Designing a nanobody against an ArsR family regulator

The surface covered by this nanobody is formed by the N-terminal helix of an ArsR family transcriptional regulator from an unclassified Boseongicola, a neighboring helix and loop, and a stretch near the C terminus. It mixes aliphatic side chains with charged and polar groups. Both the structures and the effects on binding described here are computed, not measured.

Target sequence: MSSIKQLQRADARLVILRVLSQDRGYSANHRILRISIDQLAAITLNDDQVKEHLSWLEDRGAVTTDSVPPFTLAKLTDYGLSLAEGHATLDGVSRPRPDQL

Starting nanobody: EVQLQASGGGLVQAGGSLRLSCAASGRTFSSAPYAWFRQAPGKEREFVTAISPYSGSTSYTDSVKGRFTISRDNAKNTVYLEMNSLKPEDTAVYYCATETNRRPRYSITGPDPAYWGQGTQVTVSS

Computed backbone of the complex, before any changes:
Amino acid sequence: MSSIKQLQRADARLVILRVLSQDRGYSANHRILRISIDQLAAITLNDDQVKEHLSWLEDRGAVTTDSVPPFTLAKLTDYGLSLAEGHATLDGVSRPRPDQL
Amino acid sequence: EVQLQASGGGLVQAGGSLRLSCAASGRTFSSAPYAWFRQAPGKEREFVTAISPYSGSTSYTDSVKGRFTISRDNAKNTVYLEMNSLKPEDTAVYYCATETNRRPRYSITGPDPAYWGQGTQVTVSS
């Protein structure tokens, strides 16, 4: 198992949580998140890969998702906000740096 | 394209320290993950450590935890490996590597990152 790929996955998930936490409605569609992951973490994902990360986060209670074709909408939970702010930790999600907060 | 140049290797006594540098050039340095791998004579190349670009999170193989530290300096386009408490078992050619998932298949799984540097020899005598 590649440790570099594990770090990239963990960073992508943190970007998702950070972007959601900074939105007024704590929400974004998967295409906004795809662009944000590329711009902030330099990770190029296709739509299915972003949805995989959203499903992984939803299974762990960090986000909820809703299908509004052609989009998947993600919304941040209280637990997801705790992760985004560095007040909680989750294996598979990077911790934010102090200067990101 | 990215070009990587590893340096800083040498001969050192057991218990000693070395600092390896990996100078990167090309368009993708500051946003890419970087890793160090090593290959001892007669052995397969193995992962040593990596650092992510967004969070700065690091990962280390168990045999080097607490002794080796990876860092990056984006202003200098350079990744470092600080090696302390060196053991003869650390003797190897050390390679720096990077990856992007810009290829259609994510080829950075396991030991084969997309871009490699030339290695630098580290020899630890007992």

Residues are numbered sequentially along each chain, without an antibody numbering scheme. At the start, the binder's CDR2 surrounds target Asp11: Ser52 and Ser55 hydrogen bond to it, while Tyr54 lies against it and target Leu14, Val15, Leu40 and Ala41. Binder Pro33 and Ala35 in CDR1 and Pro113 in CDR3 meet target Ile4. This design is the first lead.

The first design, S52H/S59H/I108V, scores far below the start and is set aside. Binder Ser52 and Ser59 originally rest on target Leu7, and Ile108 on target Gln8. Two histidine rings may crowd Leu7 and cost the Ser52 bond to Asp11, but the variant has no reliable pose in which to check this.

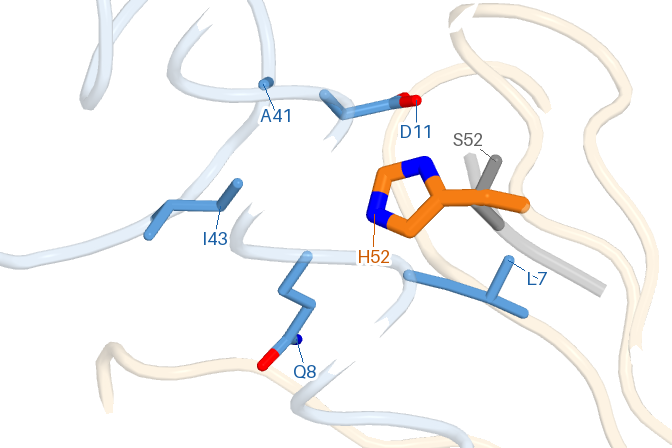
S52H beside target Leu7, Gln8 and Asp11, with the old side chain gray, the new one orange and target residues blue. Each close-up shows one of several predicted models, with close polar atoms joined by dashes; only those that persist from model to model count as bonds in the text.

With S55E/S57L/Y106M, predicted binding is much weaker, and the model cannot place the binder with confidence. Binder Ser57 and Tyr106 only graze the target in the lead, whereas Ser55 hydrogen bonds to target Asp11 and Ser94. A glutamate there would bring two negative charges together, a plausible cause, although the changes are not tested separately.

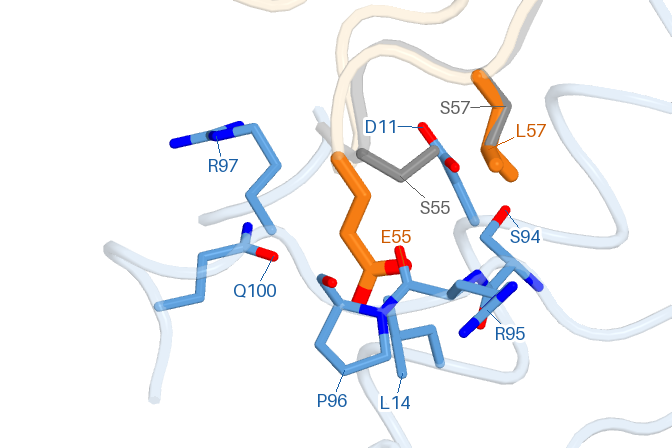
S55E and S57L, laid onto the earlier pose, near target Asp11, Ser94 and Arg95.

I51W/S55Q/E99M also ranks far lower, again without a dependable pose. Binder Ile51 and Glu99 make only glancing contacts beforehand. Glutamine is neutral, so if position 55 is responsible for both this loss and the last, length may matter as well as charge. The bulky tryptophan is another suspect.

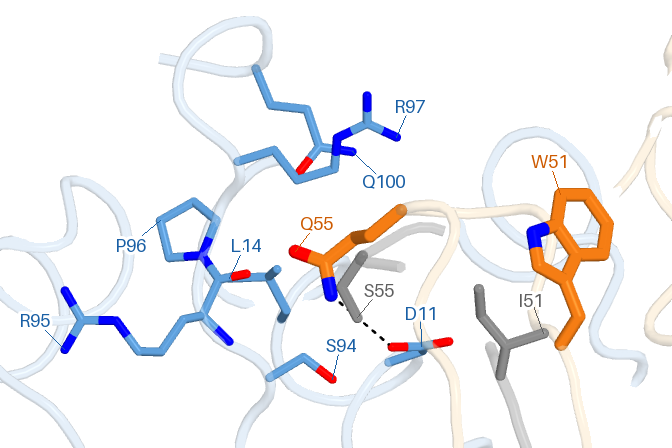
S55Q and I51W, with target Asp11, Ser94 and Arg97.

The CDR3 change T100D is predicted to boost binding, and this design becomes the current lead. Neither threonine nor aspartate keeps a steady contact with the target, so the contacts do not explain the gain. An effect on loop shape or overall charge is possible.

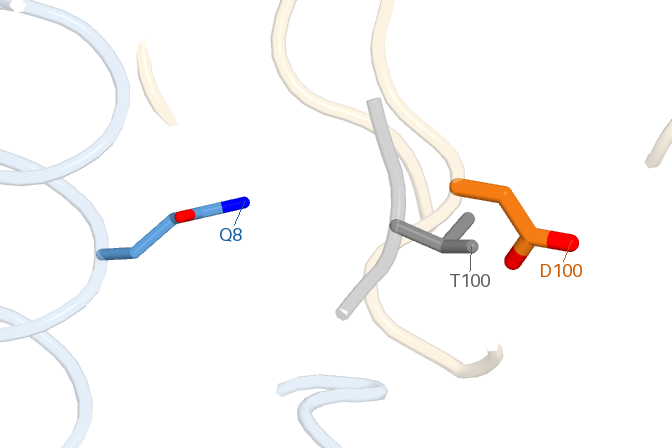
T100D, with target Gln8.

A35K makes the modelled interface deteriorate sharply and is dropped. The methyl group of binder Ala35 sits against target Ile4, and with lysine no convincing pose emerges. A long, charged side chain probably fits badly against this hydrophobic residue.

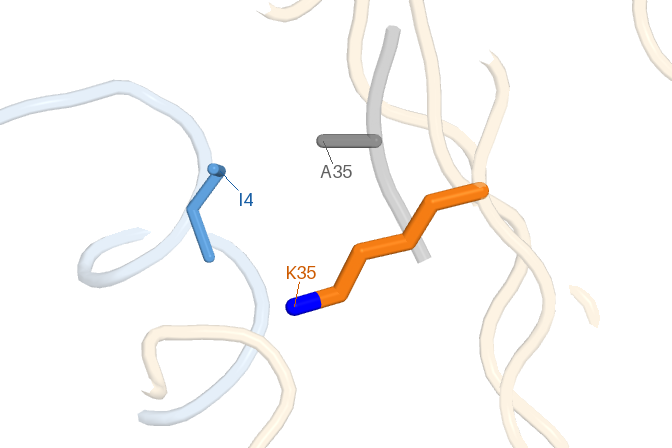
A35K beside target Ile4.

S57R scores below the current lead. In the lead, binder Ser57 now hydrogen bonds to target Ser94. Arginine lies along target Leu7, Ala10 and Ser94 but loses that bond, which suggests that the wider contact does not repay the loss of a well-placed hydroxyl.

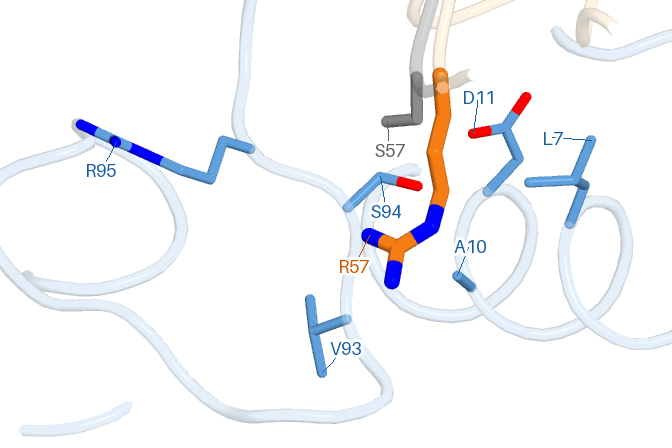
S57R among target Leu7, Ala10 and Ser94.

Predicted binding is weaker with E99R. Binder Glu99 leans on target Ile4 in the current lead, while the arginine design has no trustworthy pose. Extra length or positive charge may be unwelcome beside a helix that carries target Lys5 and Arg9.

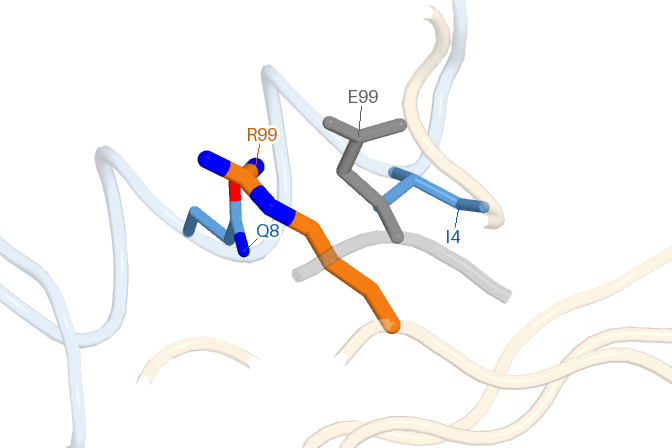
E99R near target Ile4 and Gln8.

The conservative change I51L ranks lower. Both side chains just brush target Leu7, but binder Tyr54 and Ser55 lose their backbone hydrogen bonds to target Asp11, and Ser55 loses its bond to target Ser94. Isoleucine therefore seems to act indirectly, by holding CDR2 in position.

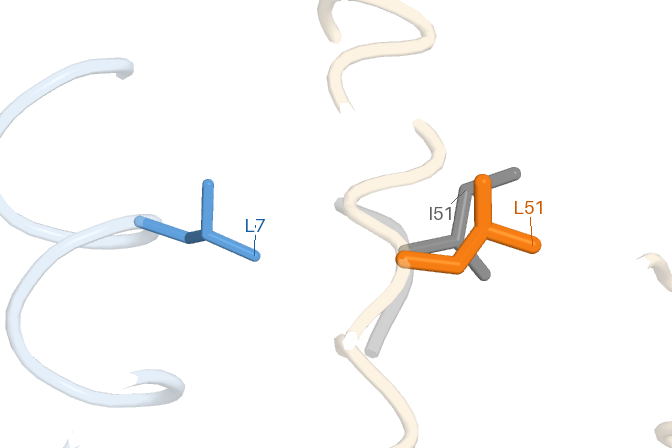
I51L, with target Leu7.

A35L is predicted to diminish binding. Leucine still meets target Ile4, but the pose moves: binder Pro33 leaves Ile4, Phe47 leaves target Ser3, and Asn101 loses a hydrogen bond to target Gln8. Since lysine and leucine both do worse than alanine, the likely limit here is space.

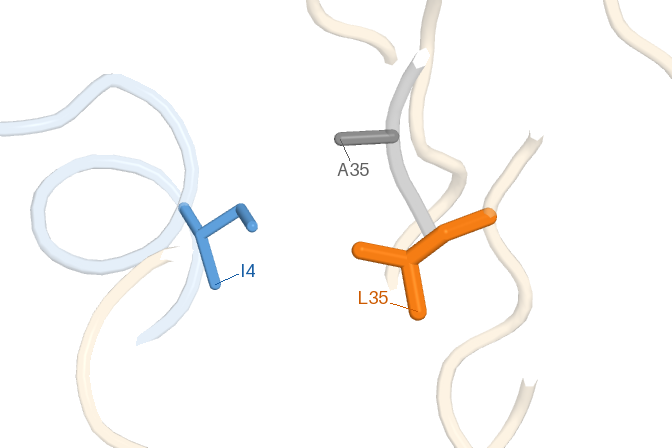
A35L beside target Ile4.

With N101G/R105Y/T109E in CDR3, the modelled interface improves, and all three changes pass into the current lead. Binder Asn101 bonds to target Gln8 and touches target Ala42 and Ile43; glycine gives these up but keeps the backbone-to-backbone hydrogen bond with target Thr44. Tyr105 skims target Thr44 and Gln49, where arginine has no steady contact, and position 109 has none before or after. Glycine may ease the backbone pairing, or the lower positive charge may help, but no single change can be credited.

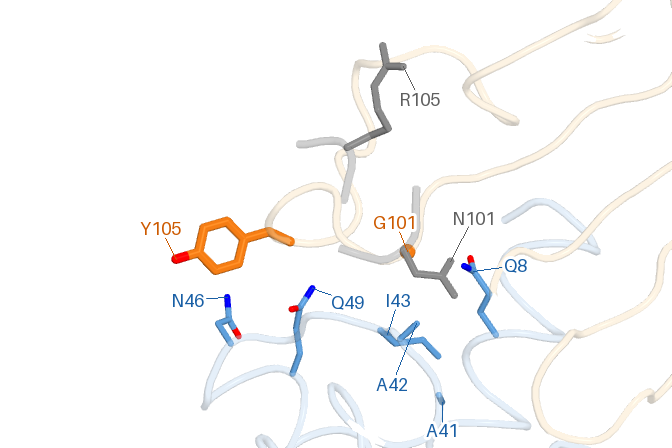
N101G and R105Y, with target Gln8, Ala42, Ile43 and Gln49.

R102S/Y105I/P113V scores below this new lead. Binder Ile105 gains hydrophobic contact with target Ile43 and Leu45, but Val113 hardly reaches target Ile4, on which proline rests. Serine also forfeits everything Arg102 provides: a salt bridge and a hydrogen bond to target Asp38, and contact with Ala42. That loss is the likeliest cause, though it is not isolated.

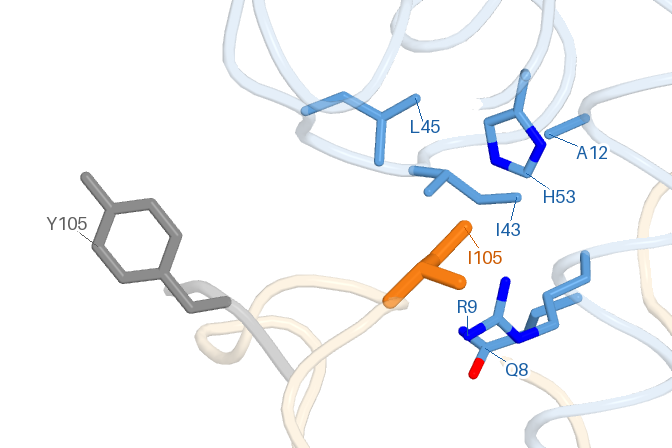
Y105I near target Ile43 and Leu45, with the old binder laid onto the new pose.

For S52L, predicted binding is weaker. Leucine contacts target Leu7, Gln8 and Asp11 but cannot replace serine's hydrogen bond to Asp11. Some contacts appear elsewhere, yet binder Pro33 and Ala35 both come away from target Ile4. Together with the earlier histidine design, this suggests that position 52 needs a small polar group.

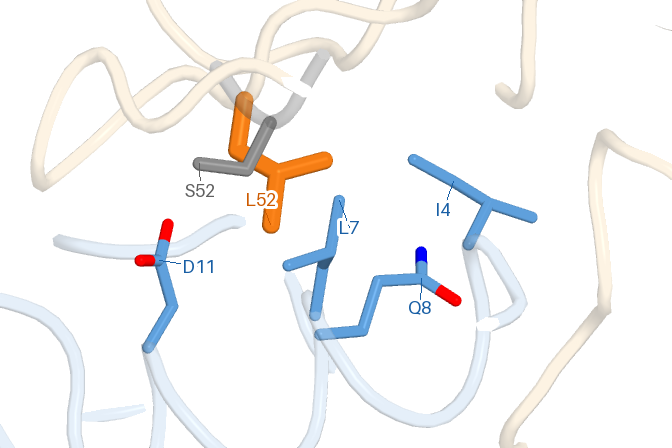
S52L among target Ile4, Leu7, Gln8 and Asp11.

P33D/P53G/Y54F ranks below the current lead. Aspartate trades binder Pro33's contacts with target Ile4 and Gln8 for a negative charge near target Asp11, a probable repulsion. Position 53 stays peripheral, and Phe54 keeps much of tyrosine's packing but loses target Leu14 and the backbone bond to Asp11. Binder Arg103 gains a salt bridge to Asp11, evidently not enough to rescue the combination.

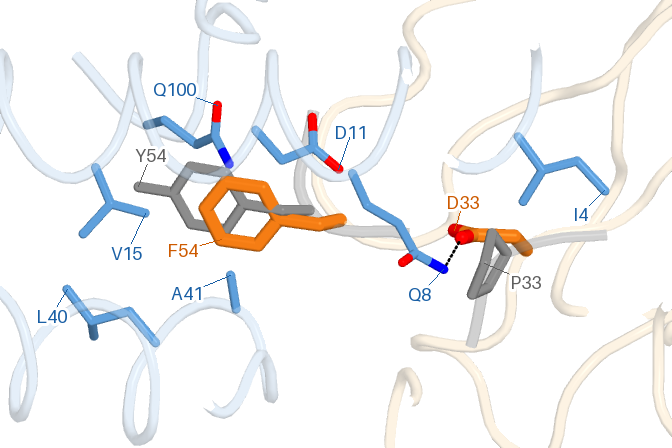
Y54F and P33D, with target Ile4, Asp11, Val15 and Leu40.

The modelled interface deteriorates greatly with Y34R/G101E/Y106G. Binder Arg34 loses tyrosine's faint contact with target Ile4, and Glu101 loses the backbone pairing with target Thr44. Gly106 gains a backbone bond to target Gln49, but CDR2 sheds hydrogen bonds to target Asp11 and Ser94. The disturbance thus spreads beyond the changed positions, and its source is uncertain.

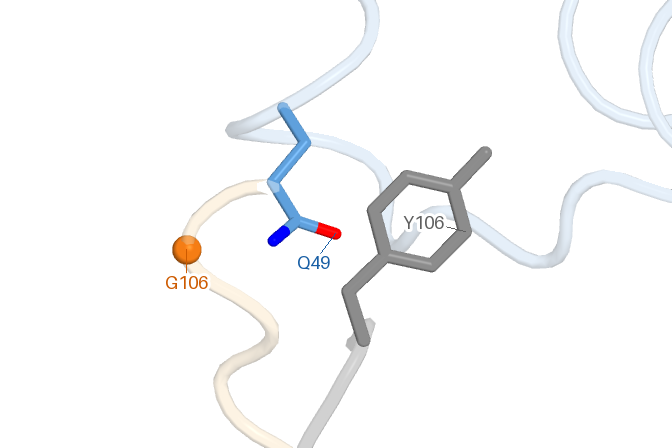
Y106G near target Gln49, with the old binder laid onto the new pose.

S31T/G101A/Y106R is predicted to diminish binding. Binder position 31 remains marginal, and Arg106 loses tyrosine's light contact with target Lys5 and Gln49. Ala101 touches target Ala42 but no longer pairs with Thr44, and Arg102 loses its bond to the target Asp38 backbone. Both replacements of Gly101 lose the Thr44 bond, but asparagine supports it, so side-chain size alone is not the explanation.

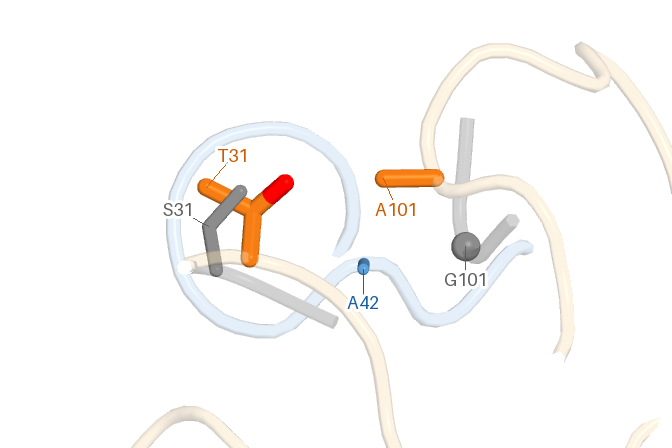
G101A and S31T, with target Ala42 and the old binder laid onto the new pose.

S107D scores far above the current lead and is kept. Aspartate retains serine's backbone hydrogen bond to target Lys5, and the new contacts form on either side: binder Tyr106 settles against Lys5 and bonds to target Gln8, while Ile108 meets target Arg9. The negative charge may draw CDR3 toward this basic part of the helix, although Asp107 itself shows no salt bridge.

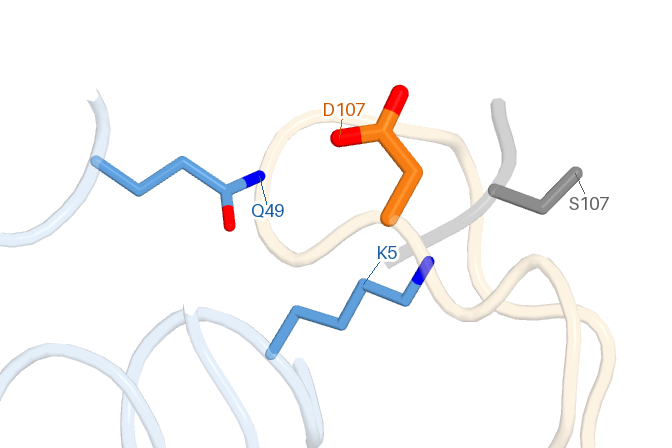
S107D, with target Lys5 and Gln49.

The best design overall carries T100D/N101G/R105Y/S107D/T109E, all in CDR3. It ranks far higher than the start, and its interface is predicted with confidence.

Final nanobody: EVQLQASGGGLVQAGGSLRLSCAASGRTFSSAPYAWFRQAPGKEREFVTAISPYSGSTSYTDSVKGRFTISRDNAKNTVYLEMNSLKPEDTAVYYCATEDGRRPYYDIEGPDPAYWGQGTQVTVSS

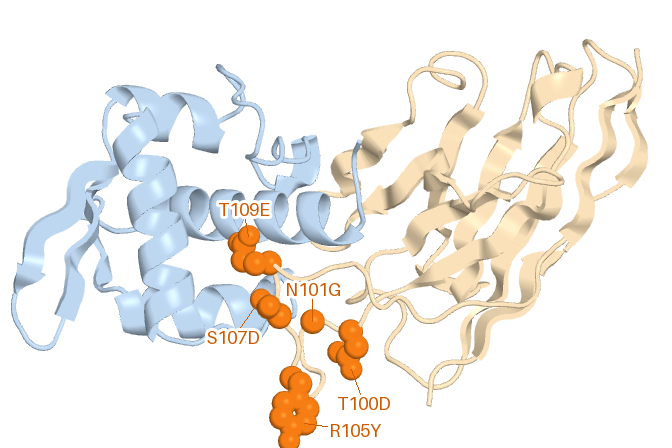
The whole final complex, with the target pale blue, the binder pale orange and side chains that differ from the start as orange spheres.

The predictions favor a binder that leaves CDR2 intact around target Asp11, with small hydroxyl-bearing residues at 52, 55 and 57, an aromatic ring at 54 and isoleucine supporting the loop at 51. Target Ile4 is best met by compact nonpolar residues, Pro33 and Ala35. In CDR3, the favored arrangement has Gly101 pairing with the target Thr44 backbone, Arg102 bridging to target Asp38, and Tyr106 and Ile108 lying against target Lys5 and Arg9. Aspartate is preferred at 100 and 107, and Glu109 forms a salt bridge with Arg9 in the final model, though it also sits near target Glu52. The features to avoid are bulk at binder positions 35 and 52, arginine at 57 or 99 and, less certainly, a longer side chain at 55 or negative charge near target Asp11.